Sequence changes in a minibinder against an actinomycete phosphopantetheine-binding protein

The binder covers a mostly helical surface of its target, a phosphopantetheine-binding protein from Actinomycetes, where exposed nonpolar and hydroxyl-bearing side chains lie beside several basic ones. All structures and binding effects described here are predicted by computation, and none is measured in the laboratory.

Target sequence: MDGLPLTSSGKLDRNALPAPEQSTTATGRGPRDHTEEVLCRLFAELLGVDEVGIDVDFFEHGGHSLLATRLIGRIRKELKVDVKVTMVFRSPTVAQLAAQIEKLSTSSRPQLRPMNV

Starting binder, 86 residues: GDSDELEKELVKLIDDILKKYLEGDKEDFKKEVKNVFEQAKKKHPEKVKDIDEFDDDDPEDKFIELVNAFEDDDEALLDALREAKK

Predicted starting complex, target first:
Amino acid sequence: MDGLPLTSSGKLDRNALPAPEQSTTATGRGPRDHTEEVLCRLFAELLGVDEVGIDVDFFEHGGHSLLATRLIGRIRKELKVDVKVTMVFRSPTVAQLAAQIEKLSTSSRPQLRPMNV
Amino acid sequence: GDSDELEKELVKLIDDILKKYLEGDKEDFKKEVKNVFEQAKKKHPEKVKDIDEFDDDDPEDKFIELVNAFEDDDEALLDALREAKK
Repeated sequence: MDGLPLTSSGKLDRNALPAPEQSTTATGRGPRDHTEEVLCRLFAELLGVDEVGIDVDFFEHGGHSLLATRLIGRIRKELKVDVKVTMVFRSPTVAQLAAQIEKLSTSSRPQLRPMNV
Repeated sequence: GDSDELEKELVKLIDDILKKYLEGDKEDFKKEVKNVFEQAKKKHPEKVKDIDEFDDDDPEDKFIELVNAFEDDDEALLDALREAKK
């Protein structure tokens, strides 16, 4: 007669089509070091998703100036680095931002001579 | 009017302030951050009680601390930003 069956199997419902909207949880590359692990967690928290890969663009996935400012505050607190808000705008992925953070650590080269001053 | 509209206005106001910083208008940025901090202290003292008084040395750091202090209360942050724009 008429079959107007909904899917009695919820699993099929999700498997079939939600992929394009599910979220950014299917995001590609995972974090490769501690800095990237922290940044992925913070991106996920601020963007409201379960997880992000290191190539996810903060601003293309719901990020904006307010969240970028909050992100920097969290990064400063957790990683103890003096990052600037402009870094997120110029380096909007976890991979890029982590690379910028590593440059801060490298450029501060503490040893050679504890700096005369 | 609902939380989407609140967030849009909040983002716009933050964006306007950061634009001054990104464009190199350090004096305008500092002035704006000082205004927001003063309104935050006036309207929501508990949110900012752990933030040192404003000084001239690092307005970006103060701005970041300010925004972070309201991370769970977008309405309160918006309130301070609106008052600072008056």

Binder helix 1 lies against target H64, S65, L66, V85, T86 and F89. Helix 3 and the residues just after it meet target T69, R70, I72, G73, R74, R76, K84 and V85. Each design is made from, and compared with, the parent sequence, meaning the best one so far.

(1) I14K, in helix 1, makes predicted affinity far lower. The isoleucine packs against target S65 and L66, whereas the lysine variant cannot be placed on the target with confidence. Burying a charge against the leucine is the likely cost. The parent sequence keeps I14.

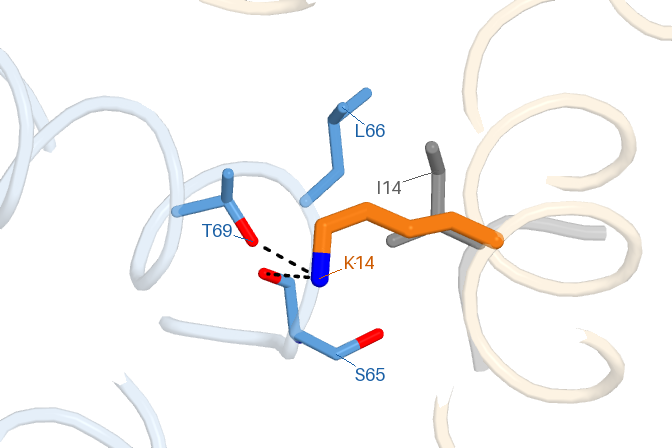
I14K beside target S65, L66 and T69, with the old side chain in gray, the new one in orange and target residues in blue. Here and below, any dashes link polar atoms that lie close in one sampled model; some don't hold up in repeat predictions, and the text doesn't count them.

(2) With E71R, in the loop after helix 3, the modelled interface deteriorates. The glutamate rests on target R70 and forms a salt bridge with target R74, but the arginine only grazes R70. Elsewhere, binder E7 loses its hydrogen bond to target H64, and binder D15 gains a backbone hydrogen bond to target S65. Replacing an ion pair with like charges probably explains the result, and E71 stays.

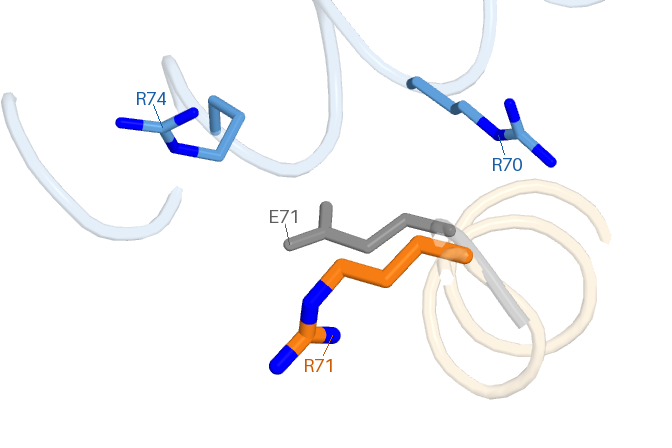
E71R with target R70 and R74.

(3) L22V, in helix 1, leaves predicted affinity about the same. The leucine lies against target T86 and F89, while the shorter valine just reaches T86, and the hydrogen bond from binder E7 to target H64 is lost. These contacts seem to contribute little. The change is not adopted.

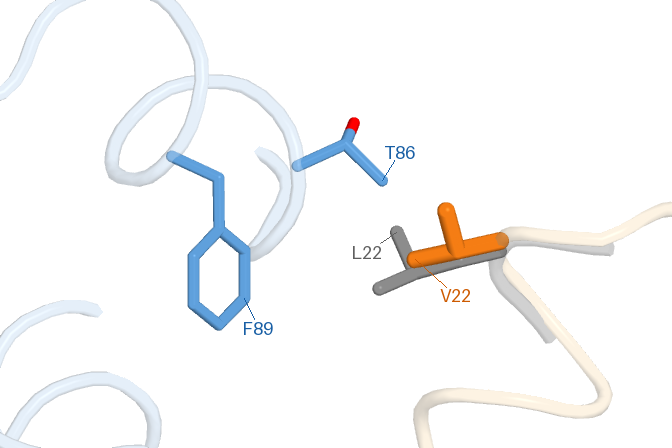
L22V with target T86 and F89.

(4) The neighboring change Y21F has no appreciable effect on the modelled interface. The tyrosine touches target T86, and without the hydroxyl the ring makes no lasting contact, suggesting that this one is dispensable. The parent sequence keeps Y21.

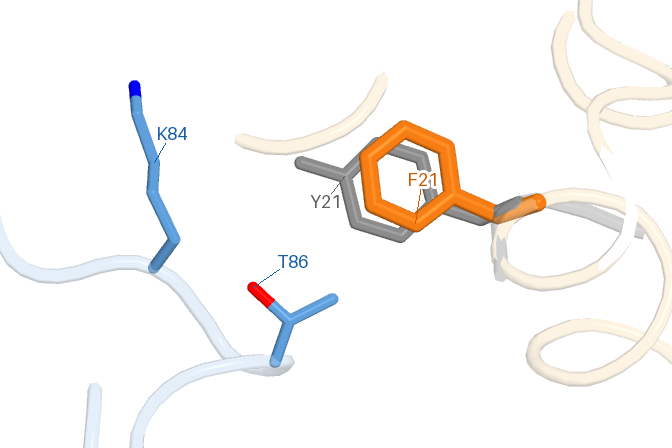
Y21F with target K84 and T86.

(5) E60R, in helix 3, causes the modelled interface to deteriorate sharply. The glutamate lies against target K84 and accepts a hydrogen bond from the backbone of target V85. With arginine, no reliable binding arrangement emerges. Arginine cannot accept that bond and would bring positive charge close to target K84 and R76, which may account for the loss. E60 is retained.

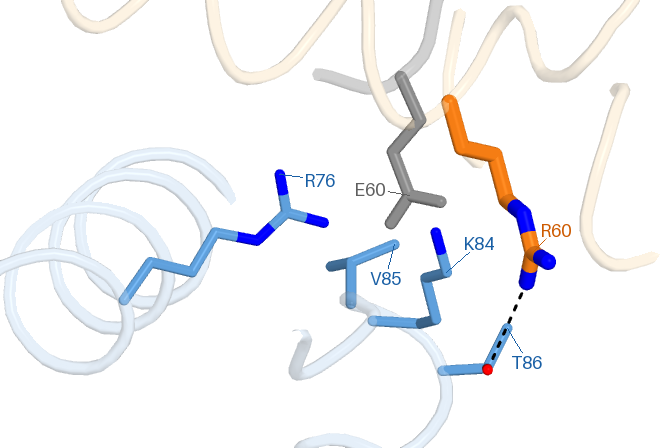
E60R with target R76, K84, V85 and T86.

(6) K86Q, at the binder's C terminus, leaves predicted affinity essentially unchanged. Neither side chain is in sustained contact with the target, and the change is set aside.

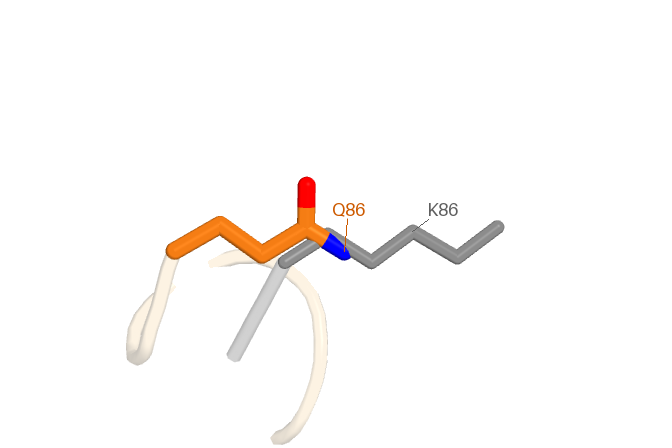
K86Q, with no target residue close enough to be drawn.

(7) For D74M, in helix 4, the modelled interface holds level. The aspartate's salt bridge with target R70 gives way to faint methionine contacts with target L66 and R70, and binder I64 gains packing against target T69. The salt bridge is either minor or offset by the new contacts. D74 remains.

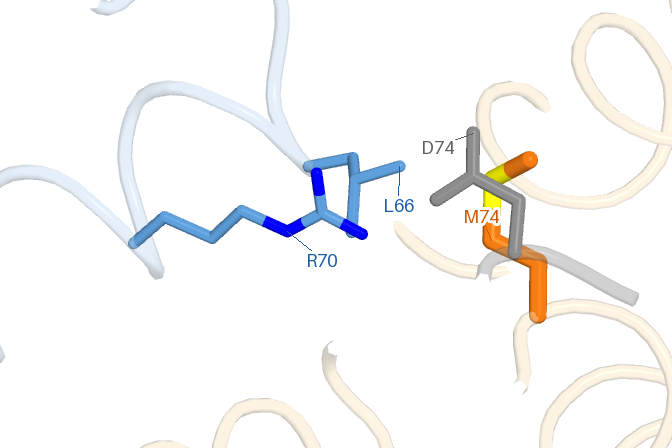
D74M with target L66 and R70.

(8) D58Y, in the loop before helix 3, gives higher predicted affinity. Neither residue makes a persistent contact with the target, so the contacts do not explain the gain. This design becomes the parent sequence.

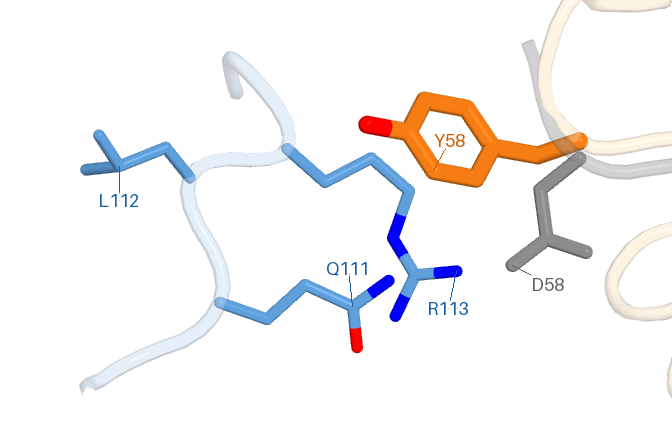
D58Y with target Q111, L112 and R113, the old binder laid onto the new pose.

(9) With D15T, in helix 1, predicted affinity is about the same. Threonine hydrogen-bonds to target S65 as aspartate does, which suggests that this bond needs no charge. The parent sequence is unchanged.

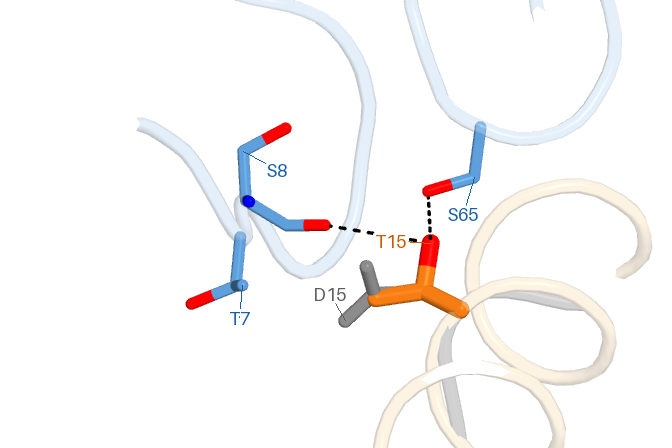
D15T with target T7, S8 and S65, the old binder laid onto the new pose.

(10) V67L, in helix 3, results in lower predicted affinity. Valine packs against target T69. Leucine keeps that contact, reaches target L66 and makes a backbone hydrogen bond to target R70, while binder I64 and E71 gain packing against target T69 and R70, respectively. The added contacts do not explain the decline, although the larger side chain may fit less comfortably between the helices. V67 is kept.

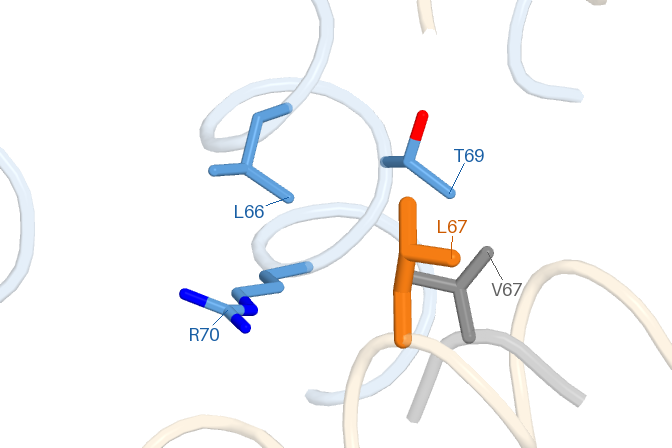
V67L with target L66, T69 and R70.

(11) Y58D/E60L/K62F alters the start of helix 3 and the preceding loop, and the modelled interface deteriorates greatly. The restored D58 forms a salt bridge with target K84, and position 62 stays out of contact. L60 still touches target V85 but loses the glutamate's hydrogen bond to that backbone and its contact with K84. Binder L22 and F63 lose packing on target T86 and T69, respectively, while binder I64 gains it on T69. Removing E60 is a plausible cause, given design 5, but the earlier gain at position 58 is also undone, and the effects cannot be separated. All three changes are discarded.

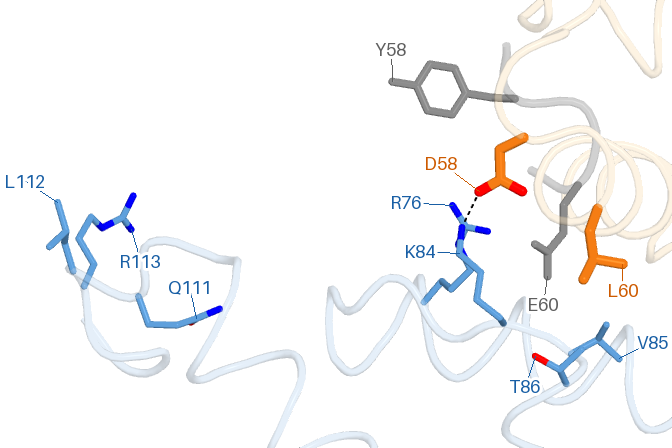
E60L and Y58D with target R76, K84, V85, T86, Q111, L112 and R113.

(12) F70I, in helix 3, makes no real difference to predicted affinity. Both side chains only brush target R70, consistent with a peripheral role, although binder E71 gains a backbone hydrogen bond to that arginine. The parent sequence keeps F70.

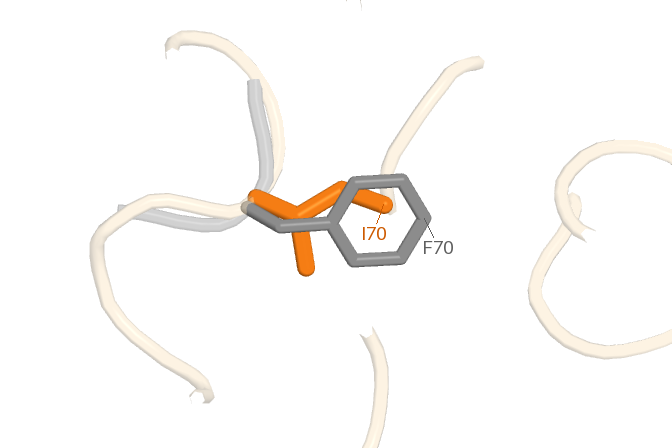
F70I, with no target residue close enough to be drawn.

(13) With D15T/I64V/N68M, spanning helices 1 and 3, the modelled interface improves. T15 preserves the hydrogen bond to target S65. Binder position 64 shifts from target I72 to T69 and R76. At position 68, the asparagine's hydrogen bond to the backbone of target T69 is replaced by methionine packing against target R70 and G73. Binder L18 also gains contact with target S65, and binder E60 a salt bridge with target R76. Since D15T alone is neutral, the helix 3 changes are the likelier source of the gain, but neither is isolated. All three enter the parent sequence.

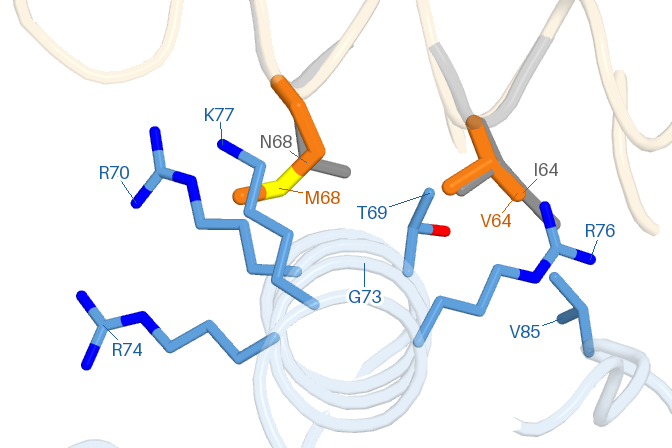
I64V and N68M with target T69, R70, G73, R74, R76, K77 and V85, the old binder laid onto the new pose.

(14) Predicted affinity is higher with K62T, in helix 3. Neither side chain contacts the target steadily, and binder E60 loses both its salt bridge with target R76 and its hydrogen bond to the backbone of target V85, so those bonds appear not to be essential. The contacts do not account for the gain, though less positive charge near a basic surface might help. K62T is carried forward.

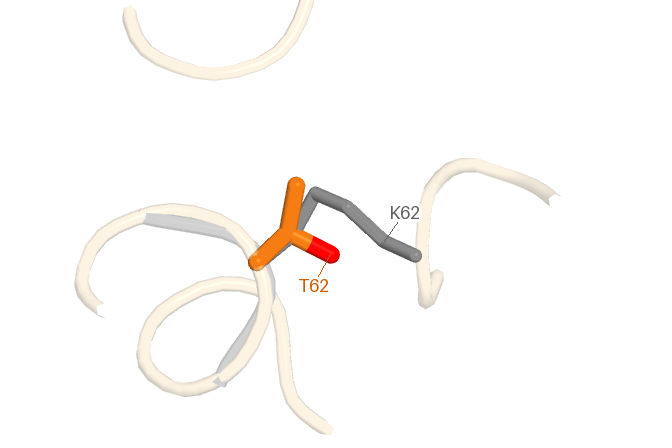
K62T, with no target residue close enough to be drawn.

(15) E27K/D74L/K85L, in helices 2 and 4, yields lower predicted affinity. Binder positions 27 and 85 have no stable target contact before or after. L74 trades the salt bridge with target R70 for marginal contacts with target L66 and R70. Binder L10 and V11 lose their packing on L66, though V11 gains a backbone hydrogen bond to target S65. Because D74M gives up the same salt bridge without penalty, its loss alone is an unlikely explanation, and no single change can be blamed. None is adopted.

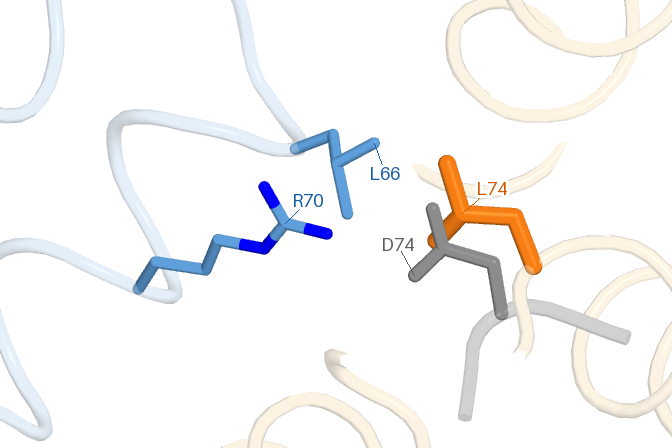
D74L with target L66 and R70.

(16) After M68E, in helix 3, the modelled interface deteriorates markedly. Methionine lies across target R70, G73 and R74, whereas glutamate makes only glancing contact with target G73 and K77. Binder E60 gains packing on target K84. The exposed glycine and the aliphatic stems of the arginines probably offer a shallow nonpolar seat that suits a carboxylate poorly, despite the positive charges nearby. M68 stays.

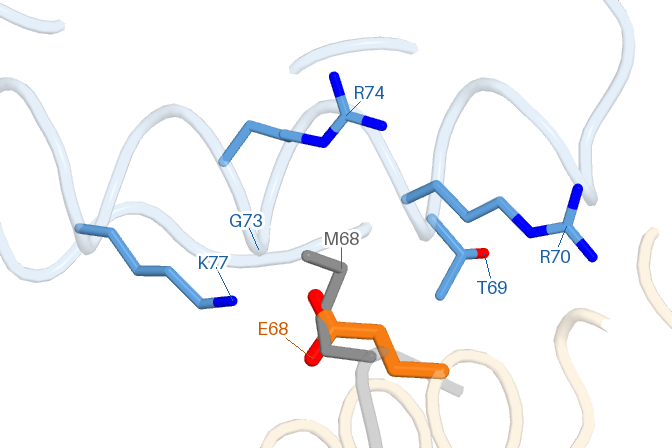
M68E with target T69, R70, G73, R74 and K77.

The best sequence overall is design 14, which carries D15T/D58Y/K62T/I64V/N68M. Its interface is modelled with confidence, and its predicted affinity is far higher than that of the starting binder.

Final binder: GDSDELEKELVKLITDILKKYLEGDKEDFKKEVKNVFEQAKKKHPEKVKDIDEFDDDYPEDTFVELVMAFEDDDEALLDALREAKK

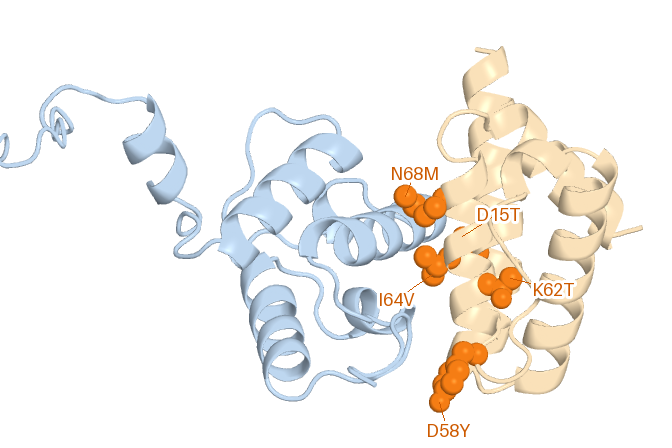
The final complex, with the target in pale blue, the binder in pale orange and side chains that differ from the start as orange spheres.

The predictions favor a binder with a nonpolar center and an acidic rim. On helix 1, L10, V11, I14 and L18 cover target H64, S65, L66, V85 and F89, and either threonine or aspartate at position 15 can hydrogen-bond to S65. Binder positions 21 and 22, beside target T86, tolerate the modest changes tried. On helix 3, F63 and V67 rest on target T69, V64 meets target I72 and R76, and M68 supplies a flexible nonpolar side chain over target G73. At the rim, binder E60 and D61 face target K84 and R76, and binder E71 pairs with target R74, while the pairing of binder D74 with target R70 appears optional. Y58 and T62 are also favored, although neither has a steady target contact. The changes to avoid, according to the predictions, are lysine at binder position 14, arginine at 60 or 71, the bulkier leucine at 67, and glutamate at 68.